Researcher: A methionine ends the sequence of our target, a DUF4325 domain-containing protein from Neisseriales, and the starting antibody Fv gathers several side chains around it.

The target is: MVTISVASKVKEAYTYENGRTVFNAINNEFEKGNDVELSFDGFTVIPSSFANGCFVVLLEKYGFDRIKQNLKIIHSTKQINQMIKSRLEFENVRINQM

The starting Fv, numbered sequentially along each chain, is: VH: EVQLVESGGGLVKPGGSLKLSCTASGFTFSSYNMSWVRQTPEKRLEWVAFISKSGSSTYYPDTVKGRFTISRDNAENTLYLQMSSLKSEDTAIYYCARVKSRKMDYWGLGTTLTVSS VL: DIQMTQSPSSLSASLGGRVTITCKASQDINSRIAWYQHKPGKGPRLLIHYAFLLQPGIPSRFSGSGSGRDYSFSISNLEPEDVATYYCLQVYEGYSFGAGTKLELK

Modelled complex:
């Protein structure tokens, strides 16, 4: 289990590209076979653009079950958790349809 | 290893009918959506049918809707394409493809349909 | 229907070189694009999905990029086994293939 701090990777958690930077950090650990704890310490909100660049890309690469089992969100807020959950659930439904 | 083997291709006159089969092995067939794609003599690839893993949903482009029917038998690990009212433009190599997250990740070698007078 | 305009239709390149193929969608497809390699007598092989994500076992000399309507696919350090026809596929709404690009070695 490796802990990654969002604040250590990006100064702001707003843009799609900020999300992609954090995606790359998570992906590097997943490719080594490590589980990841992702810390949102220092942040209270994220927009959908950040979630798209990070978590939706992870969903596209690994699938929903792999994310649920191998990624844990810590030091988070209700808004951040809800944004991640809603974006993953919406995209997971779309991916499993035509 | 994933294997998809198409069969049932041949020569058919315009207006005729033909049923293609695709036998799957090396994976849990009932867990995957499936698709048929054809390659025309001009080397274009065209999607022709999609079926959900349970068989409950099917989709077709307008070019074949009403003439082609995709079906599956999950107990026999077999995908089907029933084609009717065949036209010369249906002449193609037909591929069966496994679908994962909307992308066709494994394909068979194809079976050839020729529609000619 | 989403149309995919793929170019060029053919190209010739030297061993060890680099090539780039493009696809332009008739509307924004939000990176829902895949790239396939097709050799005679075989089924198409998925190389890249979601514009830039390599399939397992695909060499890193294959790459993809782009966003919106405009997407690119590149092969670096060309090898003899790369002789094939390459297709893009949008998976955003239905399925639409590009017309293909035939790659030859000089």
């Amino acid at each position: 289990m490796v802990t990654i701090s969002v604040a250590s990777k990006v100064k702001e958690a707003y843009t799609y590209e900020n999300g992609r930077t954090v995606f790359n950090a998570i992906n590097n650990e997943f490719e080594k076979g490590n589980d990841v704890e992702l810390s949102f310490d220092g942040f209270t909100v994220i927009p959908s653009s950040f979630a798209n660049g990070c978590f939706v890309v992870l969903l596209e690469k690994y699938g929903f079950d792999r994310i649920k089992q191998n990624l844990k969100i810590i030091h988070s807020t209700k808004q951040i958790n809800q944004m991640i959950k809603s974006r993953l659930e919406f995209e997971n439904v779309r991916i499993n349809q035509m | 290893e994933v294997q998809l083997v198409e069969s049932g291709g041949g020569l058919v006159k315009p207006g005729g009918s033909l049923k293609l089969s695709c036998t799957a092995s090396g994976f849990t067939f009932s867990s995957y959506n499936m698709s048929w794609v054809r390659q025309t003599p001009e080397k274009r690839l065209e999607w022709v049918a999609f079926i959900s893993k349970s068989g409950s949903s099917t989709y077709y482009p307008d070019t074949v809707k009403g003439r082609f029917t995709i079906s599956r038998d999950n107990a026999e690990n077999t995908l089907y394409l029933q084609m009717s009212s065949l036209k010369s433009e249906d002449t193609a190599i037909y591929y069966c493809a496994r679908v994962k997250s909307r992308k066709m990740d494994y394909w068979g070698l194809g079976t050839t349909l020729t529609v000619s007078s | 229907d989403i149309q995919m305009t793929q170019s060029p239709s053919s190209l010739s390149a030297s061993l060890g070189g680099r090539v780039t193929i493009t696809c332009k969608a008739s509307q924004d497809i939000n990176s829902r694009i895949a790239w396939y390699q097709h050799k005679p007598g075989k089924g198409p092989r998925l190389l890249i999905h979601y514009a830039f994500l390599l399939q397992p076992g695909i060499p890193s000399r294959f790459s993809g990029s782009g966003s919106g309507r405009d997407y690119s696919f590149s092969i670096s350090n060309l090898e003899p086994e790369d002789v094939a026809t390459y297709y893009c596929l949008q998976v955003y709404e239905g399925y639409s293939f590009g017309a293909g690009t035939k790659l030859e070695l000089k």

Modeller: That residue, Met98, lies beyond a largely helical site. Every structure here is computed, and each outcome rests on a predicted interface rather than a measurement.

Researcher: Take heavy-chain N33M/R102W with light-chain Y50N. Asn33 grazes target Asn96, and Tyr50 covers Val57 and Glu60. Arg102 contacts Ile95 and Met98 and hydrogen-bonds to the target backbone.

Modeller: This mutant is predicted to bind far worse and has no reliable placement. Two well-connected residues change together, so neither can be singled out.

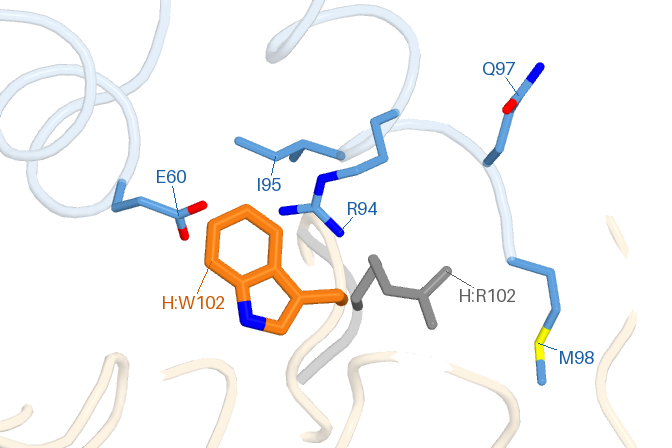
Heavy-chain R102W overlaid on the parent pose near Arg94, Ile95 and Met98, with the old side chain gray, the new orange and the target blue. Only one of the repeated predictions is pictured each time, with dashes for its possible hydrogen bonds; only those that persist from model to model count as bonds in the text.

Researcher: What about light-chain S31Y/R32K in CDR-L1? Ser31 has no lasting contact, while Arg32 forms salt bridges with target Glu60 and Glu91.

Modeller: A predicted gain, making this the parent sequence. Tyr31 reaches target Tyr16, and Lys32 keeps only the Glu91 bridge. The added aromatic contact may outweigh the lost bridge.

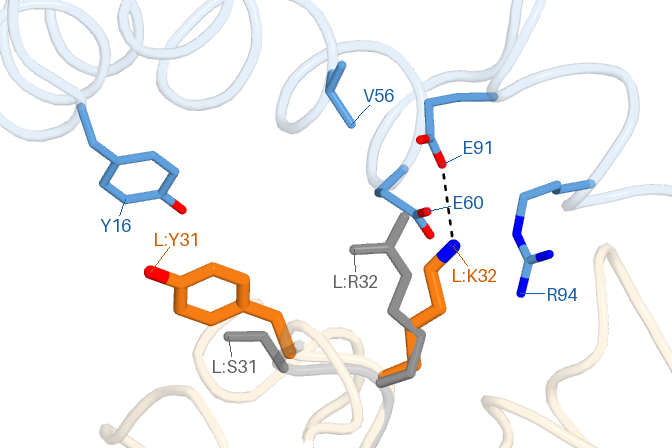
Light-chain S31Y/R32K with target Tyr16, Glu60 and Glu91.

Researcher: And light-chain G94M? This CDR-L3 glycine just brushes target Met98.

Modeller: The calculation strongly disfavors it. The new methionine meets Met98, as does heavy-chain Arg102, but heavy-chain Trp47 and Tyr59 lose it, and Arg102 leaves Ile95. The added bulk probably displaces the target's tail.

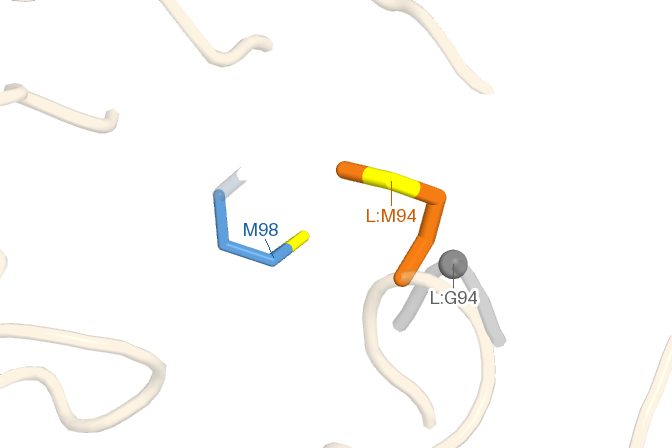
Light-chain G94M beside target Met98.

Researcher: Consider light-chain K32H/F52V/Y92E. Lys32 pairs with target Glu91, Phe52 rests against Arg20 and Val57, and Tyr92 skims Arg94.

Modeller: The predicted loss is large, and the docking is uncertain. Giving up a positive charge and two rings together may remove too much support.

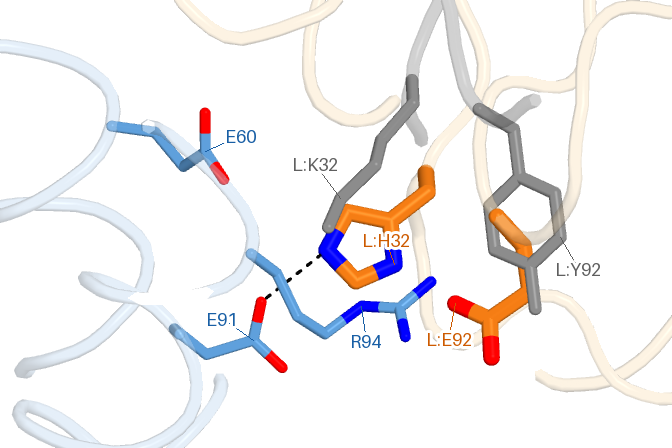
Light-chain K32H/Y92E with target Glu60, Glu91 and Arg94.

Researcher: How does light-chain Y50Q fare alone? The CDR-L2 tyrosine lies across target Val57 and Glu60.

Modeller: It is predicted to bind worse. Gln50 retains only Glu60, the pose shifts, and heavy-chain Arg102 loses its hydrogen bond to Gln97. Glutamine probably cannot cover the hydrophobic valine as a ring does.

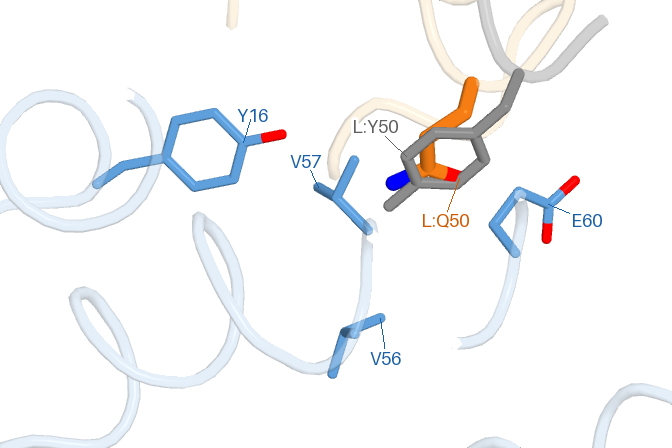
Light-chain Y50Q with target Val57 and Glu60.

Researcher: Take heavy-chain R102S with light-chain Y31L/F52Y. Arg102 holds target Ile95 and the Gln97 backbone, Tyr31 meets Tyr16, and Phe52 meets Arg20 and Val57.

Modeller: This is heavily disfavored by the calculation. The Fv sits differently, with Ser102 against target Arg94 and both light-chain positions disengaged. Shortening side chains at opposite ends of the site may unseat it.

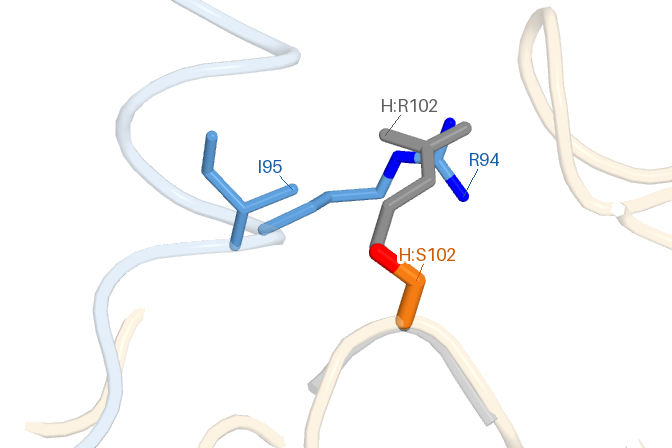
Heavy-chain R102S near target Arg94 and Ile95, with the old binder overlaid on the mutant's pose.

Researcher: What of heavy-chain S101R? This CDR-H3 serine hardly reaches target Ile95.

Modeller: The mutant is predicted to bind better and becomes the parent sequence. Arg101 lies against Gly63 and Ile95 and hydrogen-bonds to the Lys61 backbone. Arginine's length and donors likely suit the free carbonyls at this helix end.

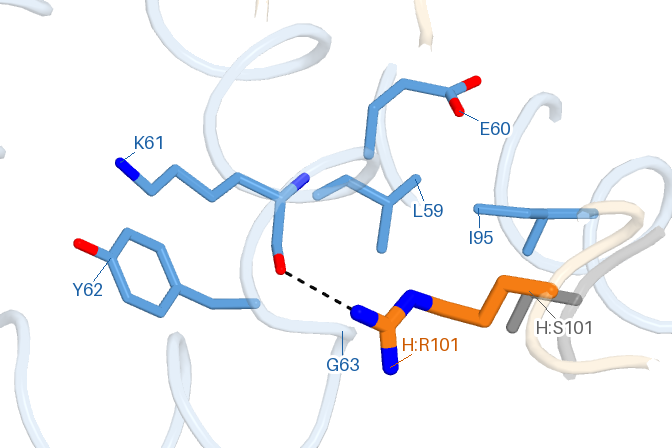
Heavy-chain S101R with target Lys61, Gly63 and Ile95.

Researcher: Consider heavy-chain K103R/M104F with light-chain F52Y. Lys103 grazes target Glu60, Met104 has no regular partner, and Phe52 contacts Arg20 and Val57.

Modeller: Predicted binding is essentially unchanged, so the parent sequence stays. Tyr52 adds a hydrogen bond to Tyr16, and heavy-chain Arg101 one to the Glu60 backbone, while Arg103 and Phe104 add no contacts. Why the new bonds bring no gain is unclear.

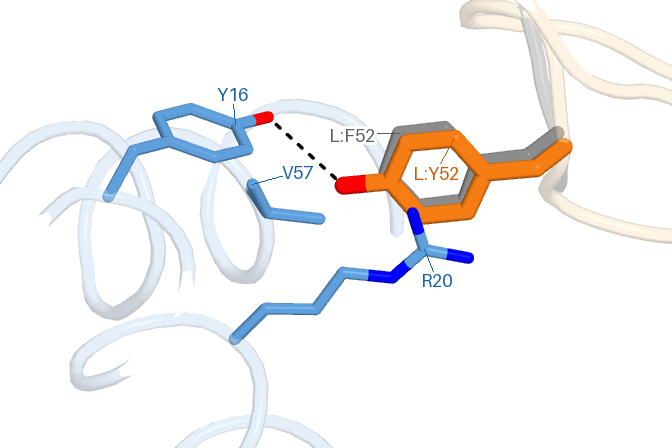
Light-chain F52Y with target Tyr16, Arg20 and Val57.

Researcher: And heavy-chain N33H/V99I with light-chain K32R? Asn33 brushes target Asn96, Val99 has no stable contact, and Lys32 bridges to Glu91.

Modeller: The calculation favors it, and all three edits carry forward. His33 hydrogen-bonds to the Asn96 backbone, Arg32 again bridges both glutamates, and Ile99 stays out of contact. Heavy-chain Arg102 and light-chain Tyr95 also gain bonds to the target backbone. These polar links plausibly share the credit.

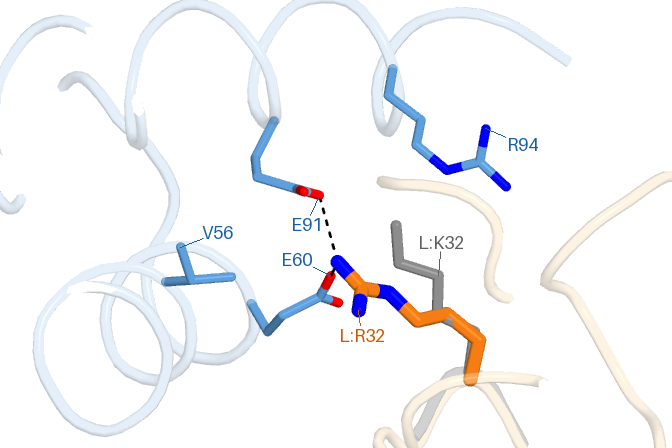
Light-chain K32R with target Glu60, Glu91 and Arg94.

Researcher: What about light-chain Y31W/L53F? Tyr31 leans on target Tyr16, and Leu53 sits among Phe23, Val57, Glu60 and Lys61.

Modeller: That brings a large predicted loss. Trp31 keeps Tyr16, but Phe53 drops Glu60, and neighboring Phe52 loses Arg20 and Val57. Either larger ring could be crowding the light chain off the surface.

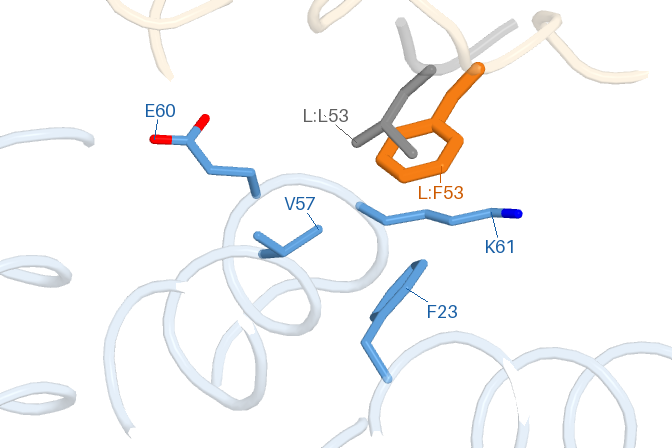
Light-chain L53F with target Phe23, Val57, Glu60 and Lys61.

Researcher: Take heavy-chain S57K with light-chain H49Q/F52Y. Ser57 has no consistent contact, framework His49 skims target Glu60 and Lys61, and Phe52 touches Arg20 and Val57.

Modeller: It is favored by the calculation and becomes the parent sequence. Tyr52 hydrogen-bonds to Tyr16 and keeps Arg20, while Lys57 and Gln49 add no contacts. Heavy-chain Arg101 gains Tyr62 and the Glu60 backbone, and His33 picks up Met98 as Trp47 releases it. F52Y also appeared in the neutral mutant, so it cannot simply take the credit.

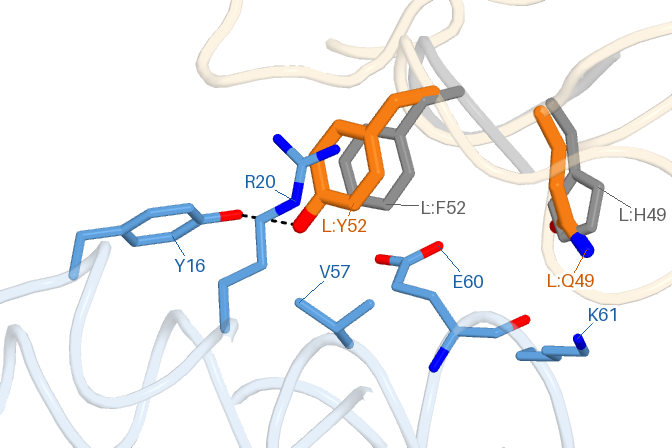
Light-chain H49Q/F52Y with target Tyr16, Arg20, Glu60 and Lys61.

Researcher: How about heavy-chain R102Y alone? Arg102 runs along target Arg94, Ile95 and Met98, hydrogen-bonding to the backbone despite Arg94's like charge.

Modeller: Predicted binding is much worse. Tyr102 hydrogen-bonds to Arg94 and keeps Ile95 but loses Met98, and heavy-chain His33 loses Asn96 and Met98. Holding the tail seems to matter more than relieving the repulsion.

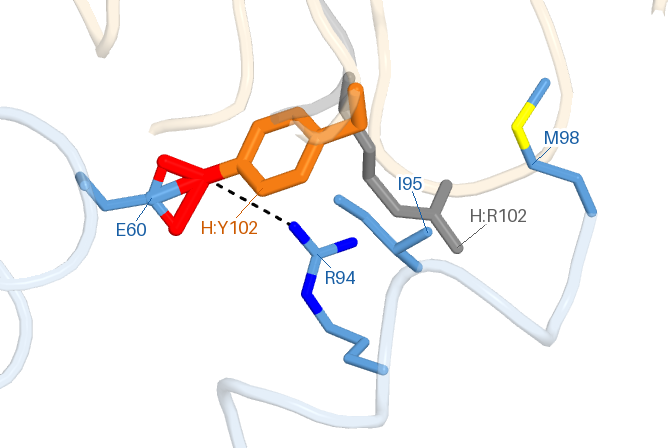
Heavy-chain R102Y with target Arg94, Ile95 and Met98.

Researcher: Consider light-chain R32P/Y50I/Y95W. Arg32 bridges target Glu60 and Glu91, Tyr50 covers Val57 and Glu60 while hydrogen-bonding to Tyr16, and Tyr95 contacts Met98.

Modeller: The calculation strongly disfavors this mutant and cannot place it reliably. Proline offers no charge and isoleucine no hydroxyl, either of which could contribute.

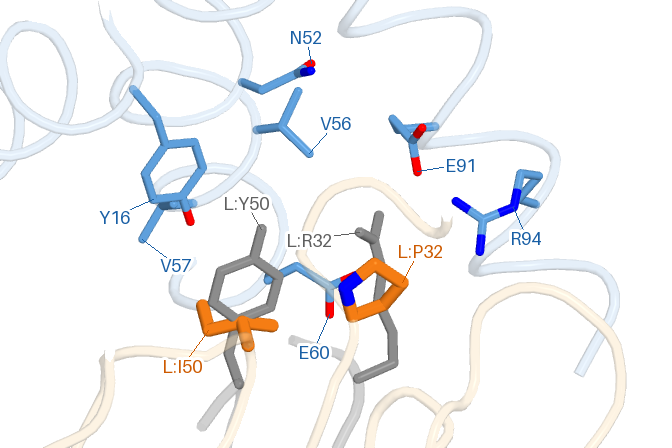
Light-chain R32P/Y50I with target Tyr16, Val57, Glu60 and Glu91.

Researcher: And heavy-chain R101K with light-chain Y31R/Q49H? Arg101 engages target Glu60 through Gly63 plus Ile95, Tyr31 touches Tyr16, and Gln49 grazes Glu60 and Lys61.

Modeller: A steep predicted loss follows, with a different pose. Lys101 only brushes Arg94 and Gln97, and both light-chain positions disengage. Charge alone may not replace arginine's branched donors, though losing the Tyr31 ring could matter as much.

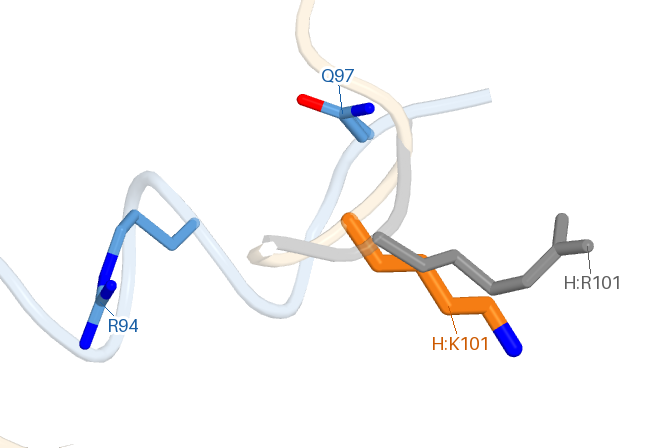
Heavy-chain R101K near target Arg94 and Gln97, with the old binder overlaid on the mutant's pose.

Researcher: What about light-chain Y31A/Y50G? Both tyrosines contact target Tyr16, and Tyr50 also covers Val57 and Glu60.

Modeller: It is predicted to bind far worse, with no dependable docking. Removing both rings probably leaves this patch unsupported.

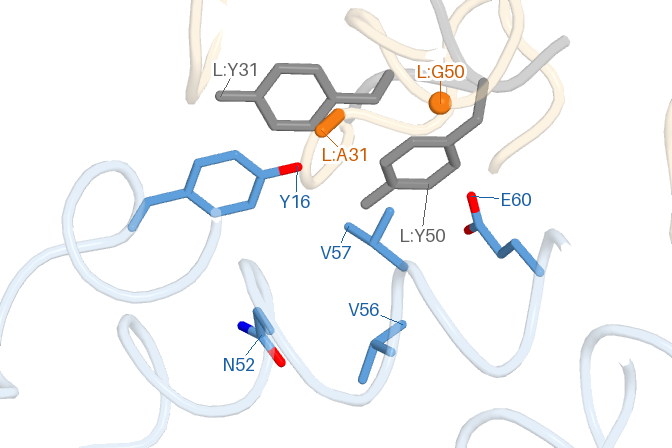
Light-chain Y31A/Y50G with target Tyr16, Val57 and Glu60.

Researcher: Which design comes out best overall?

Modeller: The one with heavy-chain N33H/S57K/V99I/S101R and light-chain S31Y/H49Q/F52Y. It is predicted to bind far better than the start, with a confidently modelled interface.

Its sequence is: VH: EVQLVESGGGLVKPGGSLKLSCTASGFTFSSYHMSWVRQTPEKRLEWVAFISKSGSKTYYPDTVKGRFTISRDNAENTLYLQMSSLKSEDTAIYYCARIKRRKMDYWGLGTTLTVSS VL: DIQMTQSPSSLSASLGGRVTITCKASQDINYRIAWYQHKPGKGPRLLIQYAYLLQPGIPSRFSGSGSGRDYSFSISNLEPEDVATYYCLQVYEGYSFGAGTKLELK

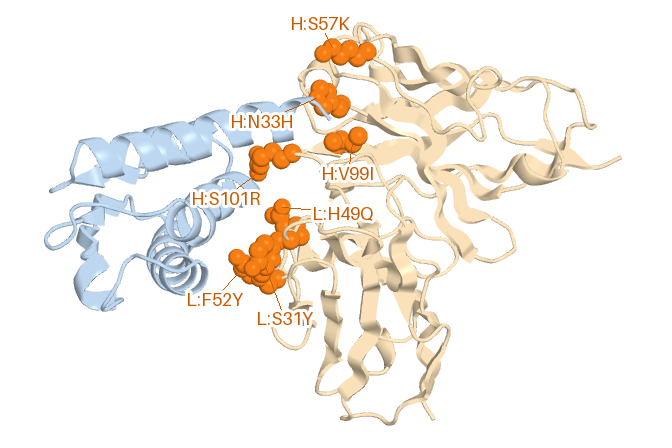
The final complex, with the target pale blue, the binder pale orange and side chains differing from the start as orange spheres.

Researcher: So what does this target want from a binder?

Modeller: The predictions favor arginines at heavy-chain 101 and 102, reaching the target backbone around Lys61 and along the tail. Those are the clearest cases, each isolated by a single edit. Heavy-chain His33, Phe50 and Tyr59 and light-chain Tyr95 surround Met98.

On the light chain, they favor tyrosine at 50 over Val57 and, less certainly, rings at 31 and 52 near Tyr16, a positive side chain at 32 facing Glu60 and Glu91, and leucine at 53. They disfavor replacing light-chain Gly94 with something as bulky as methionine, enlarging light-chain 31 and 53 together, and stripping away the rings around Tyr16.